# An antibody Fv at the strand edge of a hydrolase-like domain

The starting design was an antibody Fv set against a KANL3/Tex30 alpha/beta hydrolase-like domain-containing protein. All structures and effects described here are unverified predictions from a structural model.

Target: MLAAGEAGLVDGLLLLSYPLHPPGRPSELRTAHLPKLTAPTVFAHGSRDPFGSLEEIEAARTLIAAPTSLVAVRGAGHDLFRVPRRAGADVAAEIVAAFLGLVG

Starting Fv: VH: EVQLVESGGGLVQPGGSLRLSCEASEITKEIYWMNWVRQAPGKGLEWVSIIWSDGKIYYADSVKGRFTISRDNSKNTMYLQMNSLRAEDTAVYYCARSGNNFAFYFWGQGTLVTVSS VL: QSVLTQPPSVSAAPGQKVTISCSGSSSNSYIPNISWYQQLPGTAPKLLIYDNYMRPSGIPDRFSGSKSGTSATLGITGLQTGDEADYYCGTYIFKSNEFVFGGGTKLTVL

The two are predicted to dock like this:
């Protein structure tokens, strides 16, 4: 987390493939830092990511006291840019657009 | 389930004042933000004001300086103080609860404010 | 000037599919966190879609959201006469800290 605990120092946060829990251990949540975030935060997350499902990320983002947005990358695992039948540049463009819309 | 009930609407002359209330039926531990949204007769929805869970407050330009949002957490109640009312403020006023994604998950049924001579 | 533009009306027959567009006029060409609302006659609005694509609990999957760069679309399949309502898109403008609704679209089921 690049800017956690540094309120007001950045225009926004972009969390790529946030490792919410270890694969296969969904009860070991890494959420202690989220309530401390005060900047607008974009999650970009793959629908097949073993470090957290989209549903688990949706629940975790509610802990952030600032505006949030989620870019769900269908078909992606932990590597957001390896999506069948979709160029990685197109995924990156979508994520950048979401971030610029949040902070822009 | 959260229920929101608005009150305080009525008929008022231009230049007058009203205070709207929105009472929530449940206390929740989720981070949530409270909004006022209005709808003039036969018109679309217009966002009016928000108070964030941490107390930050923002207004639509059309109401800045005239309307004041506030909240009393001990009563689970949000207020909208409306001063210097104008004919264009005539509308049904809804309170709505949003998440940090700004989606309005819960709406009251609305209270009518009519500003007329 | 509305930030979000919707067609004033759309219509289709029962059982058909309809789409309702929501287009931004922002120079940035991105519209974050689009939500969609249904307002039945004489009632408060109800959330249909949040975060561009997501359905809250209780909303049937014949309602769907999609998003493409400068615009968003609400899709309704298997139209029913009870779907006749006004539909609004909305988004938050982070730079100004304001929420905006589209002008609304009246759906008529013929």
């Amino acid at each position: 987390m690049l800017a956690a605990g540094e309120a007001g120092l950045v225009d926004g946060l972009l969390l790529l493939s946030y490792p919410l829990h270890p694969p296969g251990r969904p009860s070991e949540l890494r959420t202690a830092h989220l309530p401390k975030l005060t900047a607008p935060t974009v999650f970009a997350h793959g629908s097949r990511d073993p470090f957290g499902s989209l549903e688990e990320i949706e629940a975790a983002r509610t802990l952030i006291a600032a505006p949030t947005s989620l870019v769900a990358v269908r078909g992606a695992g932990h590597d957001l840019f390896r999506v069948p039948r979709r160029a990685g540049a197109d995924v990156a463009a979508e994520i950048v657009a979401a971030f610029l819309g949040l902070v822009g | 389930e959260v229920q929101l009930v608005e009150s305080g609407g009525g008929l008022v002359q231009p230049g007058g004042s009203l205070r709207l209330s929105c009472e929530a039926s449940e206390i929740t531990k989720e981070i949530y933000w409270m909004n006022w949204v209005r709808q003039a007769p036969g018109k679309g929805l217009e966002w009016v004001s928000i108070i964030w869970s941490d107390g930050k407050i923002y207004y639509a330009d059309s109401v800045k300086g005239r309307f004041t949002i506030s909240r009393d957490n001990s009563k689970n109640t949000m207020y909208l103080q409306m001063n210097s009312l104008r004919a264009e403020d005539t509308a049904v006023y809804y309170c709505a609860r949003s998440g940090n994604n700004f989606a309005f998950y819960f709406w009251g049924q609305g209270t009518l404010v009519t500003v007329s001579s | 000037q509305s930030v979000l533009t919707q067609p004033p009306s759309v219509s289709a027959a029962p059982g058909q599919k309809v789409t309702i567009s929501c287009s931004g006029s922002s120079s940035n060409s991105y519209i974050p966190n689009i939500s969609w609302y249904q307002q039945l006659p004489g009632t408060a609005p109800k959330l249909l879609i949040y975060d561009n694509y997501m359905r809250p609990s209780g909303i049937p999957d014949r309602f769907s959201g999609s998003k493409s760069g400068t615009s968003a679309t609400l899709g309704i399949t298997g139209l029913q006469t009870g779907d006749e309502a006004d539909y609004y898109c909305g988004t938050y403008i982070f730079k100004s800290n304001e929420f905006v609704f589209g002008g609304g679209t009246k759906l008529t089921v013929l």

H: and L: mark the binder's heavy and light chains, each numbered sequentially, and unprefixed residues belong to the target.

H:Trp33, H:Trp52, H:Phe102 and L:Phe94 gathered around Pro67, in a loop leading into a target strand. H:Asn100 and L:Asn33 hydrogen-bonded to that strand at Thr68 and Ser69. On one flank, L:Asp51 formed a salt bridge with the helical Arg61, close to Glu58. On the other, L:Tyr30 and L:Pro32 rested on Gly101 of the C-terminal helix.

## The flanking helices and the central strand

The first candidate was L:p.Tyr30Arg + L:p.Met54Leu. The tyrosine had lain on Gly101, and the methionine had grazed Glu58. According to the prediction, this variant bound better than the starting design, and both substitutions were kept. L:Arg30 reached Leu100 as well as Gly101, L:Leu54 packed on Leu70, and L:Asp51 gained a hydrogen bond to the Leu70 backbone. Arginine may suit the exposed carbonyls at a helix end, and leucine a nonpolar patch, but their contributions were not separated.

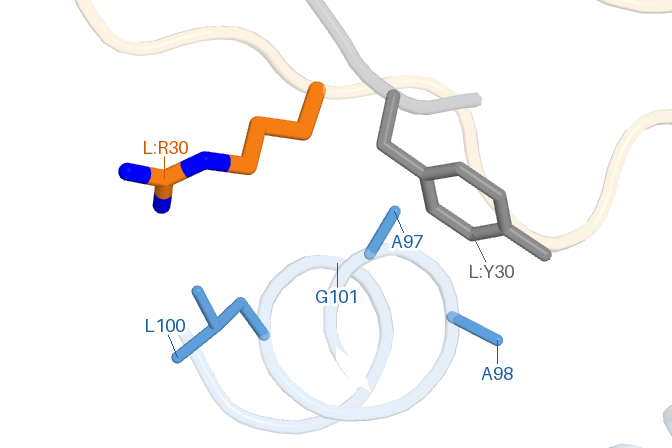
L:p.Tyr30Arg near Leu100 and Gly101, with the old side chain gray, the new one orange and target residues blue. Only one of the repeated predictions is pictured each time, with dashes for its possible hydrogen bonds; a bond that most other predictions lack is treated as absent in the text.

H:p.Asn100Asp + L:p.Asn33Trp altered two polar contacts. H:Asn100 had hydrogen-bonded to Thr68 and the backbones of Arg61 and Ile64, and L:Asn33 to Ser69. The variant would presumably bind far more weakly than the best design so far. No reliable pose emerged. Aspartate lacks the amide's hydrogen-bond donor and tryptophan needs much more room, so either could have disrupted the network.

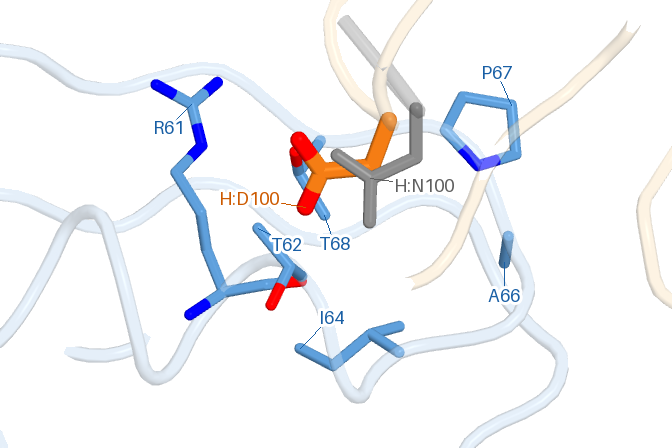
H:p.Asn100Asp laid onto the earlier design's pose, beside Arg61, Ile64 and Thr68.

L:p.Tyr50His + L:p.Phe94Val replaced a framework tyrosine hydrogen-bonded to Glu58 and a phenylalanine touching Pro40, Leu102 and Val103. This variant was predicted to be a far better binder, and it became the best design so far. L:His50 only brushed Glu58, and L:Val94 retained just Leu102. These reduced contacts do not explain the gain, although smaller side chains may have let the Fv settle more comfortably.

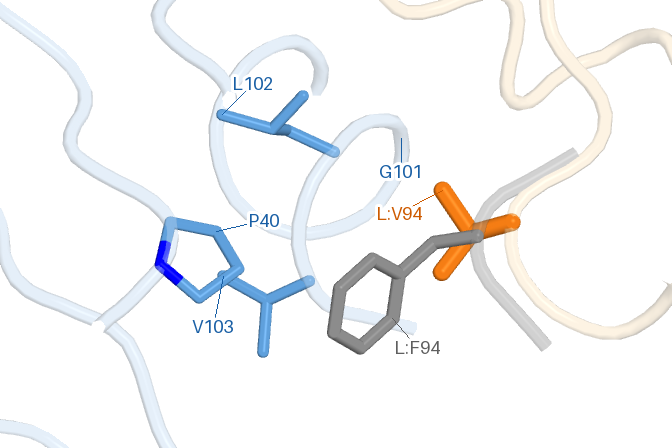
L:p.Phe94Val with Pro40, Leu102 and Val103.

## Around Leu70 and Glu58

L:p.Leu54Arg + L:p.Val94Ile modified the residues packed on Leu70 and Leu102, respectively, and predicted affinity fell sharply. L:Arg54 formed a salt bridge with Glu58 and touched the target's Leu54, but left Leu70 and approached the like-charged Arg74. L:Ile94 added Pro67, while L:Tyr53 lost its backbone hydrogen bond to Ala72. The new ion pair apparently could not offset these rearrangements.

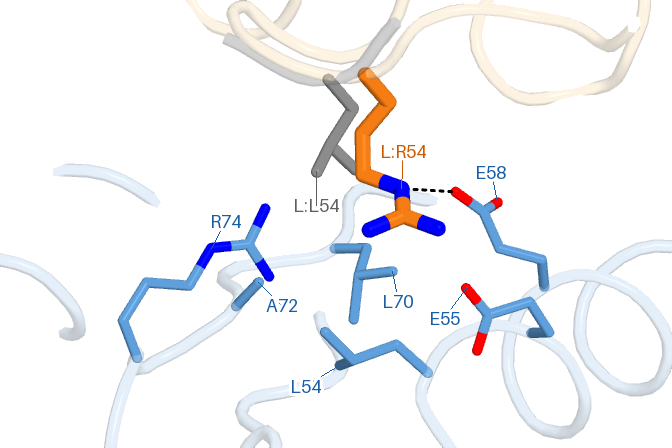
L:p.Leu54Arg among Glu58, Leu70 and Arg74.

L:p.Arg30Tyr + L:p.Leu54Ile, changing the contacts with Gly101 and Leu70, gave a likely poorer binder than the best design so far. The restored tyrosine scarcely reached Leu100 and Gly101, whereas isoleucine still packed on Leu70. This suggested looser contact at the helix end, though a cost from isoleucine's different branching remained possible.

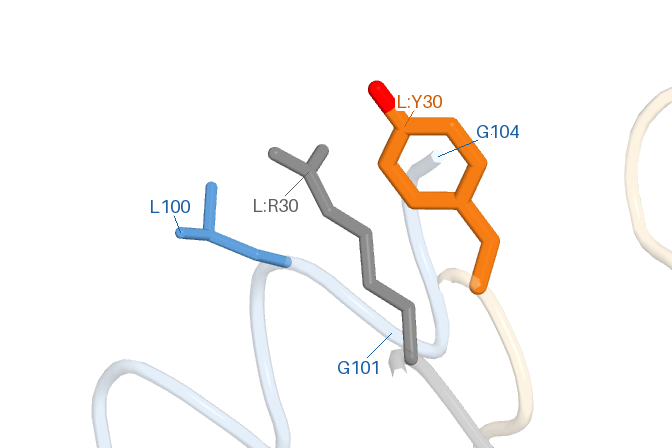
L:p.Arg30Tyr beside Leu100, Gly101 and Gly104.

L:p.Asp51Ala + L:p.Leu54Ile removed the carboxylate linking Arg61 to the Leu70 backbone and again reshaped the neighbor of Leu70. In the prediction, the variant bound far worse and had no dependable pose. Since isoleucine had allowed docking in the preceding candidate, the missing aspartate was the likelier cause.

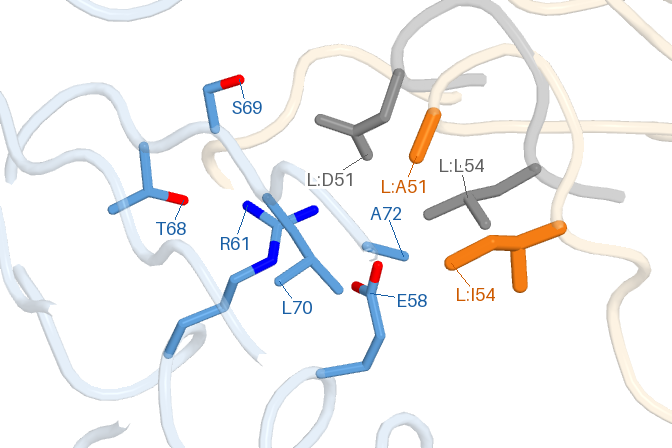
L:p.Asp51Ala + L:p.Leu54Ile with Glu58, Arg61 and Leu70.

In L:p.Pro32Glu + L:p.Leu54Arg, the proline had covered Gly101 and Leu102, and the leucine Leu70. Much weaker binding was expected of this variant. L:Glu32 kept only Gly101, and L:Arg54 turned to form salt bridges with Glu55 and Glu58. Hydrogen bonds from L:Asp51 to Leu70 and from L:Tyr53 to Glu94 disappeared. Trading nonpolar packing for exposed charges probably paid poorly, since water competes for surface ion pairs.

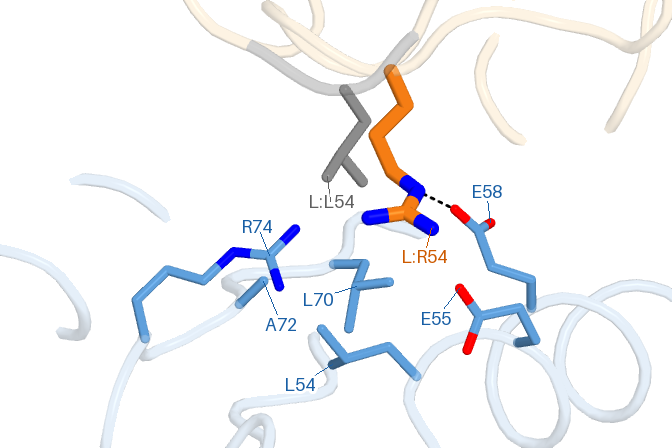
L:p.Leu54Arg with Glu55, Glu58 and Leu70.

## Around Pro67 and Leu102

H:p.Trp52Ile + L:p.Pro32Tyr exchanged the rings lying on Pro67 and on Gly101 and Leu102, respectively. The variant was modelled as a worse binder than the best design so far. L:Tyr32 kept the proline's partners and added Ser69, but H:Ile52 made no lasting contact. Proline packs well against aromatic faces, so losing the indole plausibly contributed.

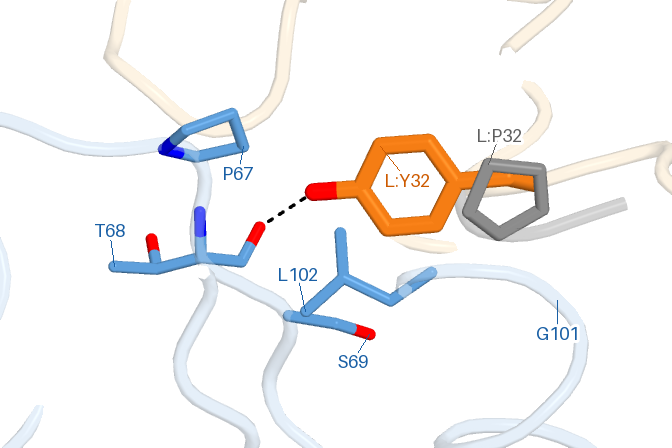
L:p.Pro32Tyr with Ser69, Gly101 and Leu102.

L:p.Ile31Leu + L:p.Lys95Gly modified two loop residues that had no persistent contact with the target. Computed affinity rose, and both substitutions were carried forward. Neither new residue engaged the target, but L:Tyr92 now packed on Leu102. The benefit was presumably indirect, perhaps through loop shape, as glycine permits backbone angles that other residues disfavor.

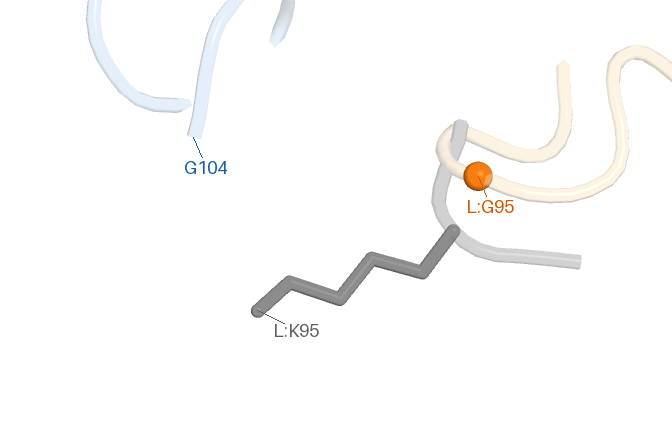
L:p.Lys95Gly with the target's Gly104.

H:p.Trp52Leu + L:p.His50Glu replaced the indole on Pro67 and the histidine skimming Glu58. The result was likely a far poorer binder. H:Leu52 failed to hold Pro67, and L:Glu50 placed a negative charge near Glu58. H:Asn101 also lost Arg61, and L:Tyr92 lost Pro67 and Leu102. Repulsion and lost packing may have compounded each other.

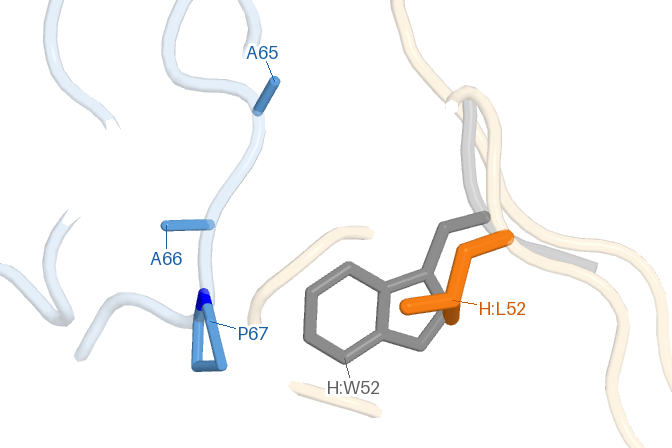
H:p.Trp52Leu beside Ala65, Ala66 and Pro67.

## Along the strand and its margins

H:p.Asp54Trp + L:p.Tyr53His changed an aspartate that grazed Ala65 and a tyrosine hydrogen-bonded to Glu94 and the Ala72 backbone. According to the prediction, the variant bound worse than the best design so far. H:Trp54 packed on Ala65 and Ala66, but L:His53 only skimmed Leu70 and Ala72, and L:Tyr92 lost Pro67. Either substitution could have been responsible, and the added bulk did not secure a net gain.

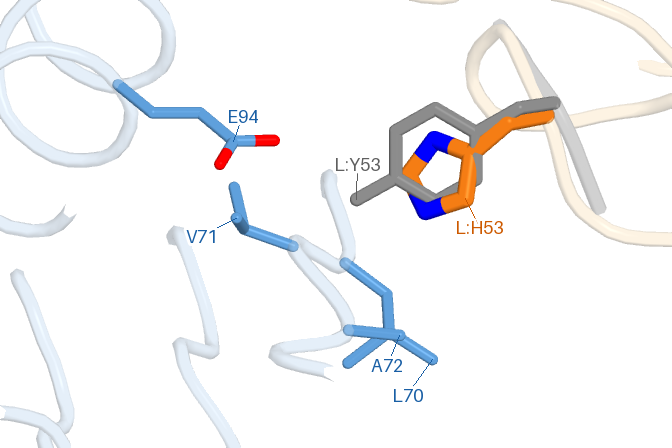
L:p.Tyr53His with Leu70, Ala72 and Glu94.

H:p.Asn100His + L:p.Asp51Trp put rings in place of the asparagine bonded to Arg61, Ile64 and Thr68 and the aspartate bonded to Arg61 and Leu70. The variant would presumably bind far more weakly. Its pose could not be assigned with confidence. Both sites probably require compact polar groups in a precise geometry.

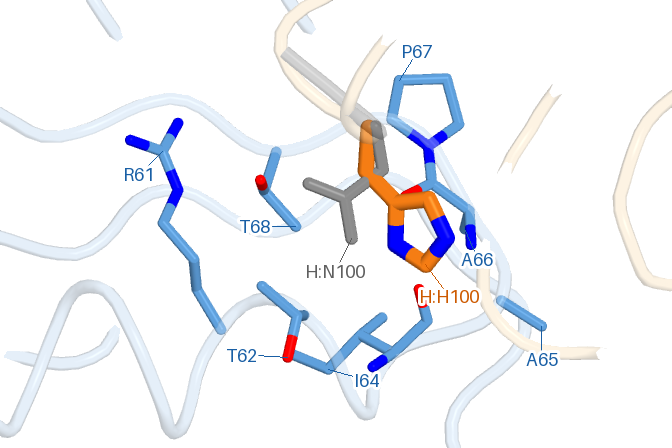
H:p.Asn100His laid onto the earlier design's pose, near Arg61, Ile64 and Thr68.

H:p.Ile31Leu + L:p.Tyr53Asn paired a residue that by now had no steady target contact with the tyrosine bonded to Ala72 and Glu94. The variant was predicted to be about as good a binder as the best design so far, which was retained. H:Leu31 stayed clear of the target, and L:Asn53 just brushed Arg74 and Glu94. The tyrosine's hydrogen bonds thus appeared dispensable, so their loss alone seems insufficient to explain the earlier histidine variant.

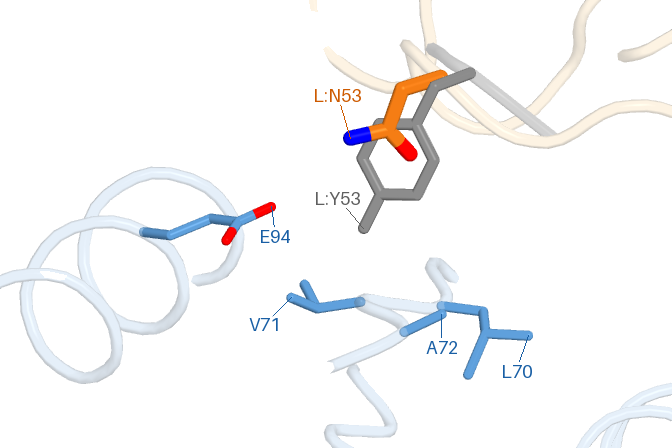
L:p.Tyr53Asn with Leu70, Ala72 and Glu94.

H:p.Trp52Val + L:p.Asp51Asn shrank the side chain on Pro67 and neutralized the partner of Arg61. Predicted affinity fell steeply, and no reliable pose was found. Other aliphatic replacements of H:Trp52 had still docked, which pointed to the missing charge, since asparagine keeps aspartate's shape but cannot form a salt bridge.

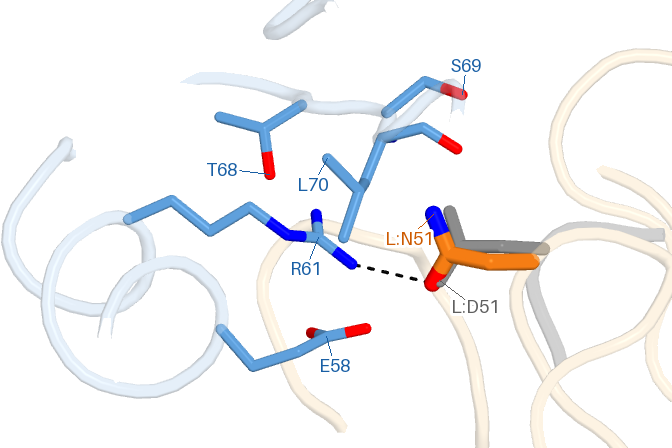
L:p.Asp51Asn with Glu58, Arg61 and Leu70.

L:p.Pro32Tyr + L:p.His50Arg enlarged the proline on Gly101 and Leu102 and the histidine beside Glu58, giving a likely far poorer binder. L:Tyr32 left Gly101 for Pro67 and Thr68, hydrogen-bonding to the latter's backbone. L:Arg50 paired with Glu58 but came close to Arg61. H:Trp33 gained Ala65, while H:Asn101 lost Arg61 and L:Tyr92 lost Leu102. With opposite target charges side by side, either charge at this framework position may meet repulsion.

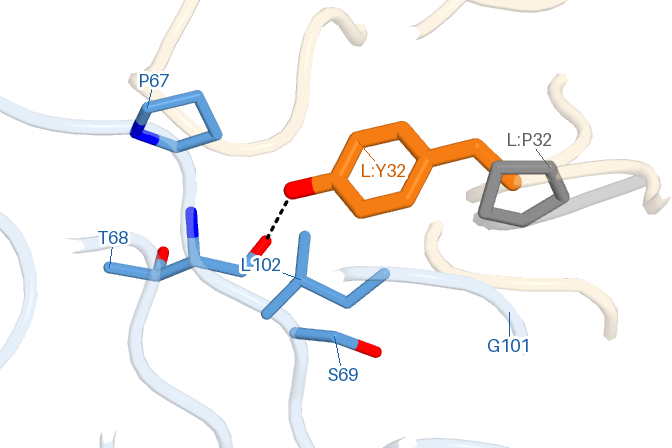
L:p.Pro32Tyr with Pro67, Thr68, Gly101 and Leu102.

L:p.Asp51Leu + L:p.Val94Trp replaced the aspartate bridging Arg61 and Leu70 and the valine on Leu102. In the model, this variant bound far worse. L:Leu51 lay against Arg61 and Ser69, and L:Trp94 against Pro67 and Leu102. H:Asn100 gained hydrogen bonds and H:Ile31 touched Ala65, but L:Pro32 lost Leu102, L:Leu54 lost Leu70 and L:Tyr92 lost Pro67. The Fv seemed to have shifted, through the missing salt bridge, the added bulk or both.

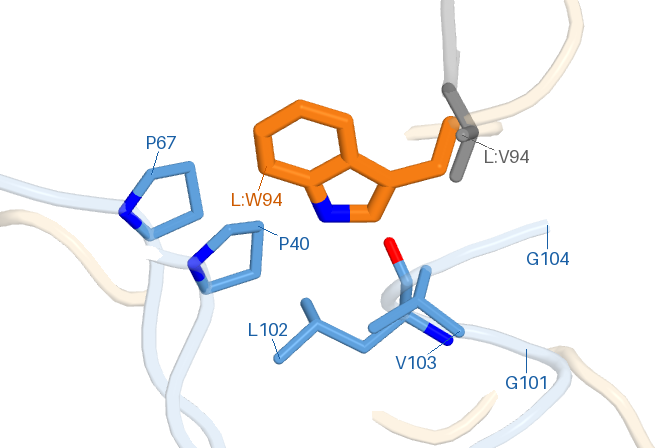
L:p.Val94Trp with Pro40, Pro67, Leu102 and Val103.

## The assembled interface

The best design overall carried L:p.Tyr30Arg + L:p.Ile31Leu + L:p.Tyr50His + L:p.Met54Leu + L:p.Phe94Val + L:p.Lys95Gly, with the heavy chain unchanged. It had a confidently modelled interface and was predicted to bind far better than the starting design.

Final Fv: VH: EVQLVESGGGLVQPGGSLRLSCEASEITKEIYWMNWVRQAPGKGLEWVSIIWSDGKIYYADSVKGRFTISRDNSKNTMYLQMNSLRAEDTAVYYCARSGNNFAFYFWGQGTLVTVSS VL: QSVLTQPPSVSAAPGQKVTISCSGSSSNSRLPNISWYQQLPGTAPKLLIHDNYLRPSGIPDRFSGSKSGTSATLGITGLQTGDEADYYCGTYIVGSNEFVFGGGTKLTVL

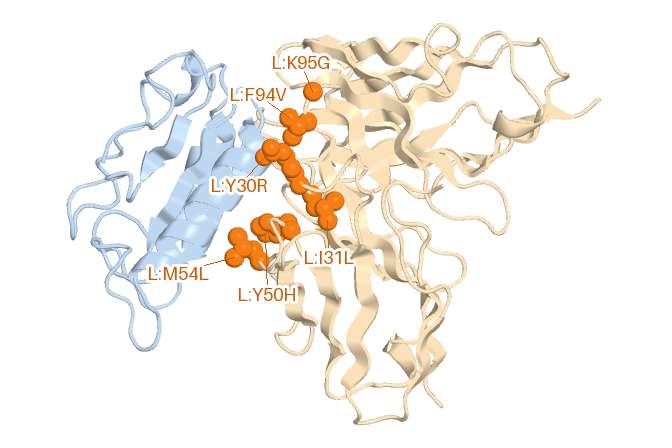
The final complex, with the target pale blue, the binder pale orange and side chains differing from the start as orange spheres.

Because substitutions came in pairs, the preferences at single positions remain inferences. The predictions favor a compact polar core, with H:Asn100 and L:Asn33 hydrogen-bonding along Thr68 and Ser69, and a carboxylate at L:Asp51 joining Arg61 to the Leu70 backbone. Around Pro67 they favor aromatic faces, supplied by H:Trp33, H:Trp52, H:Phe102 and L:Tyr92.

On the flanks, they favor modest nonpolar side chains: L:Leu54 on Leu70, L:Pro32 on Gly101 and Leu102, and L:Val94 on Leu102. L:Arg30 suits the helix end, where it hydrogen-bonded to the Leu100 backbone in the final model. L:Leu31 and L:Gly95 may help indirectly, and L:Tyr53 appears replaceable by asparagine.

The predictions argue against disturbing the polar core, replacing H:Trp52 with an aliphatic residue, or enlarging L:Pro32 or L:Val94. They also disfavor glutamate or arginine in place of L:His50, and arginine in place of L:Leu54, even when a salt bridge to Glu58 results.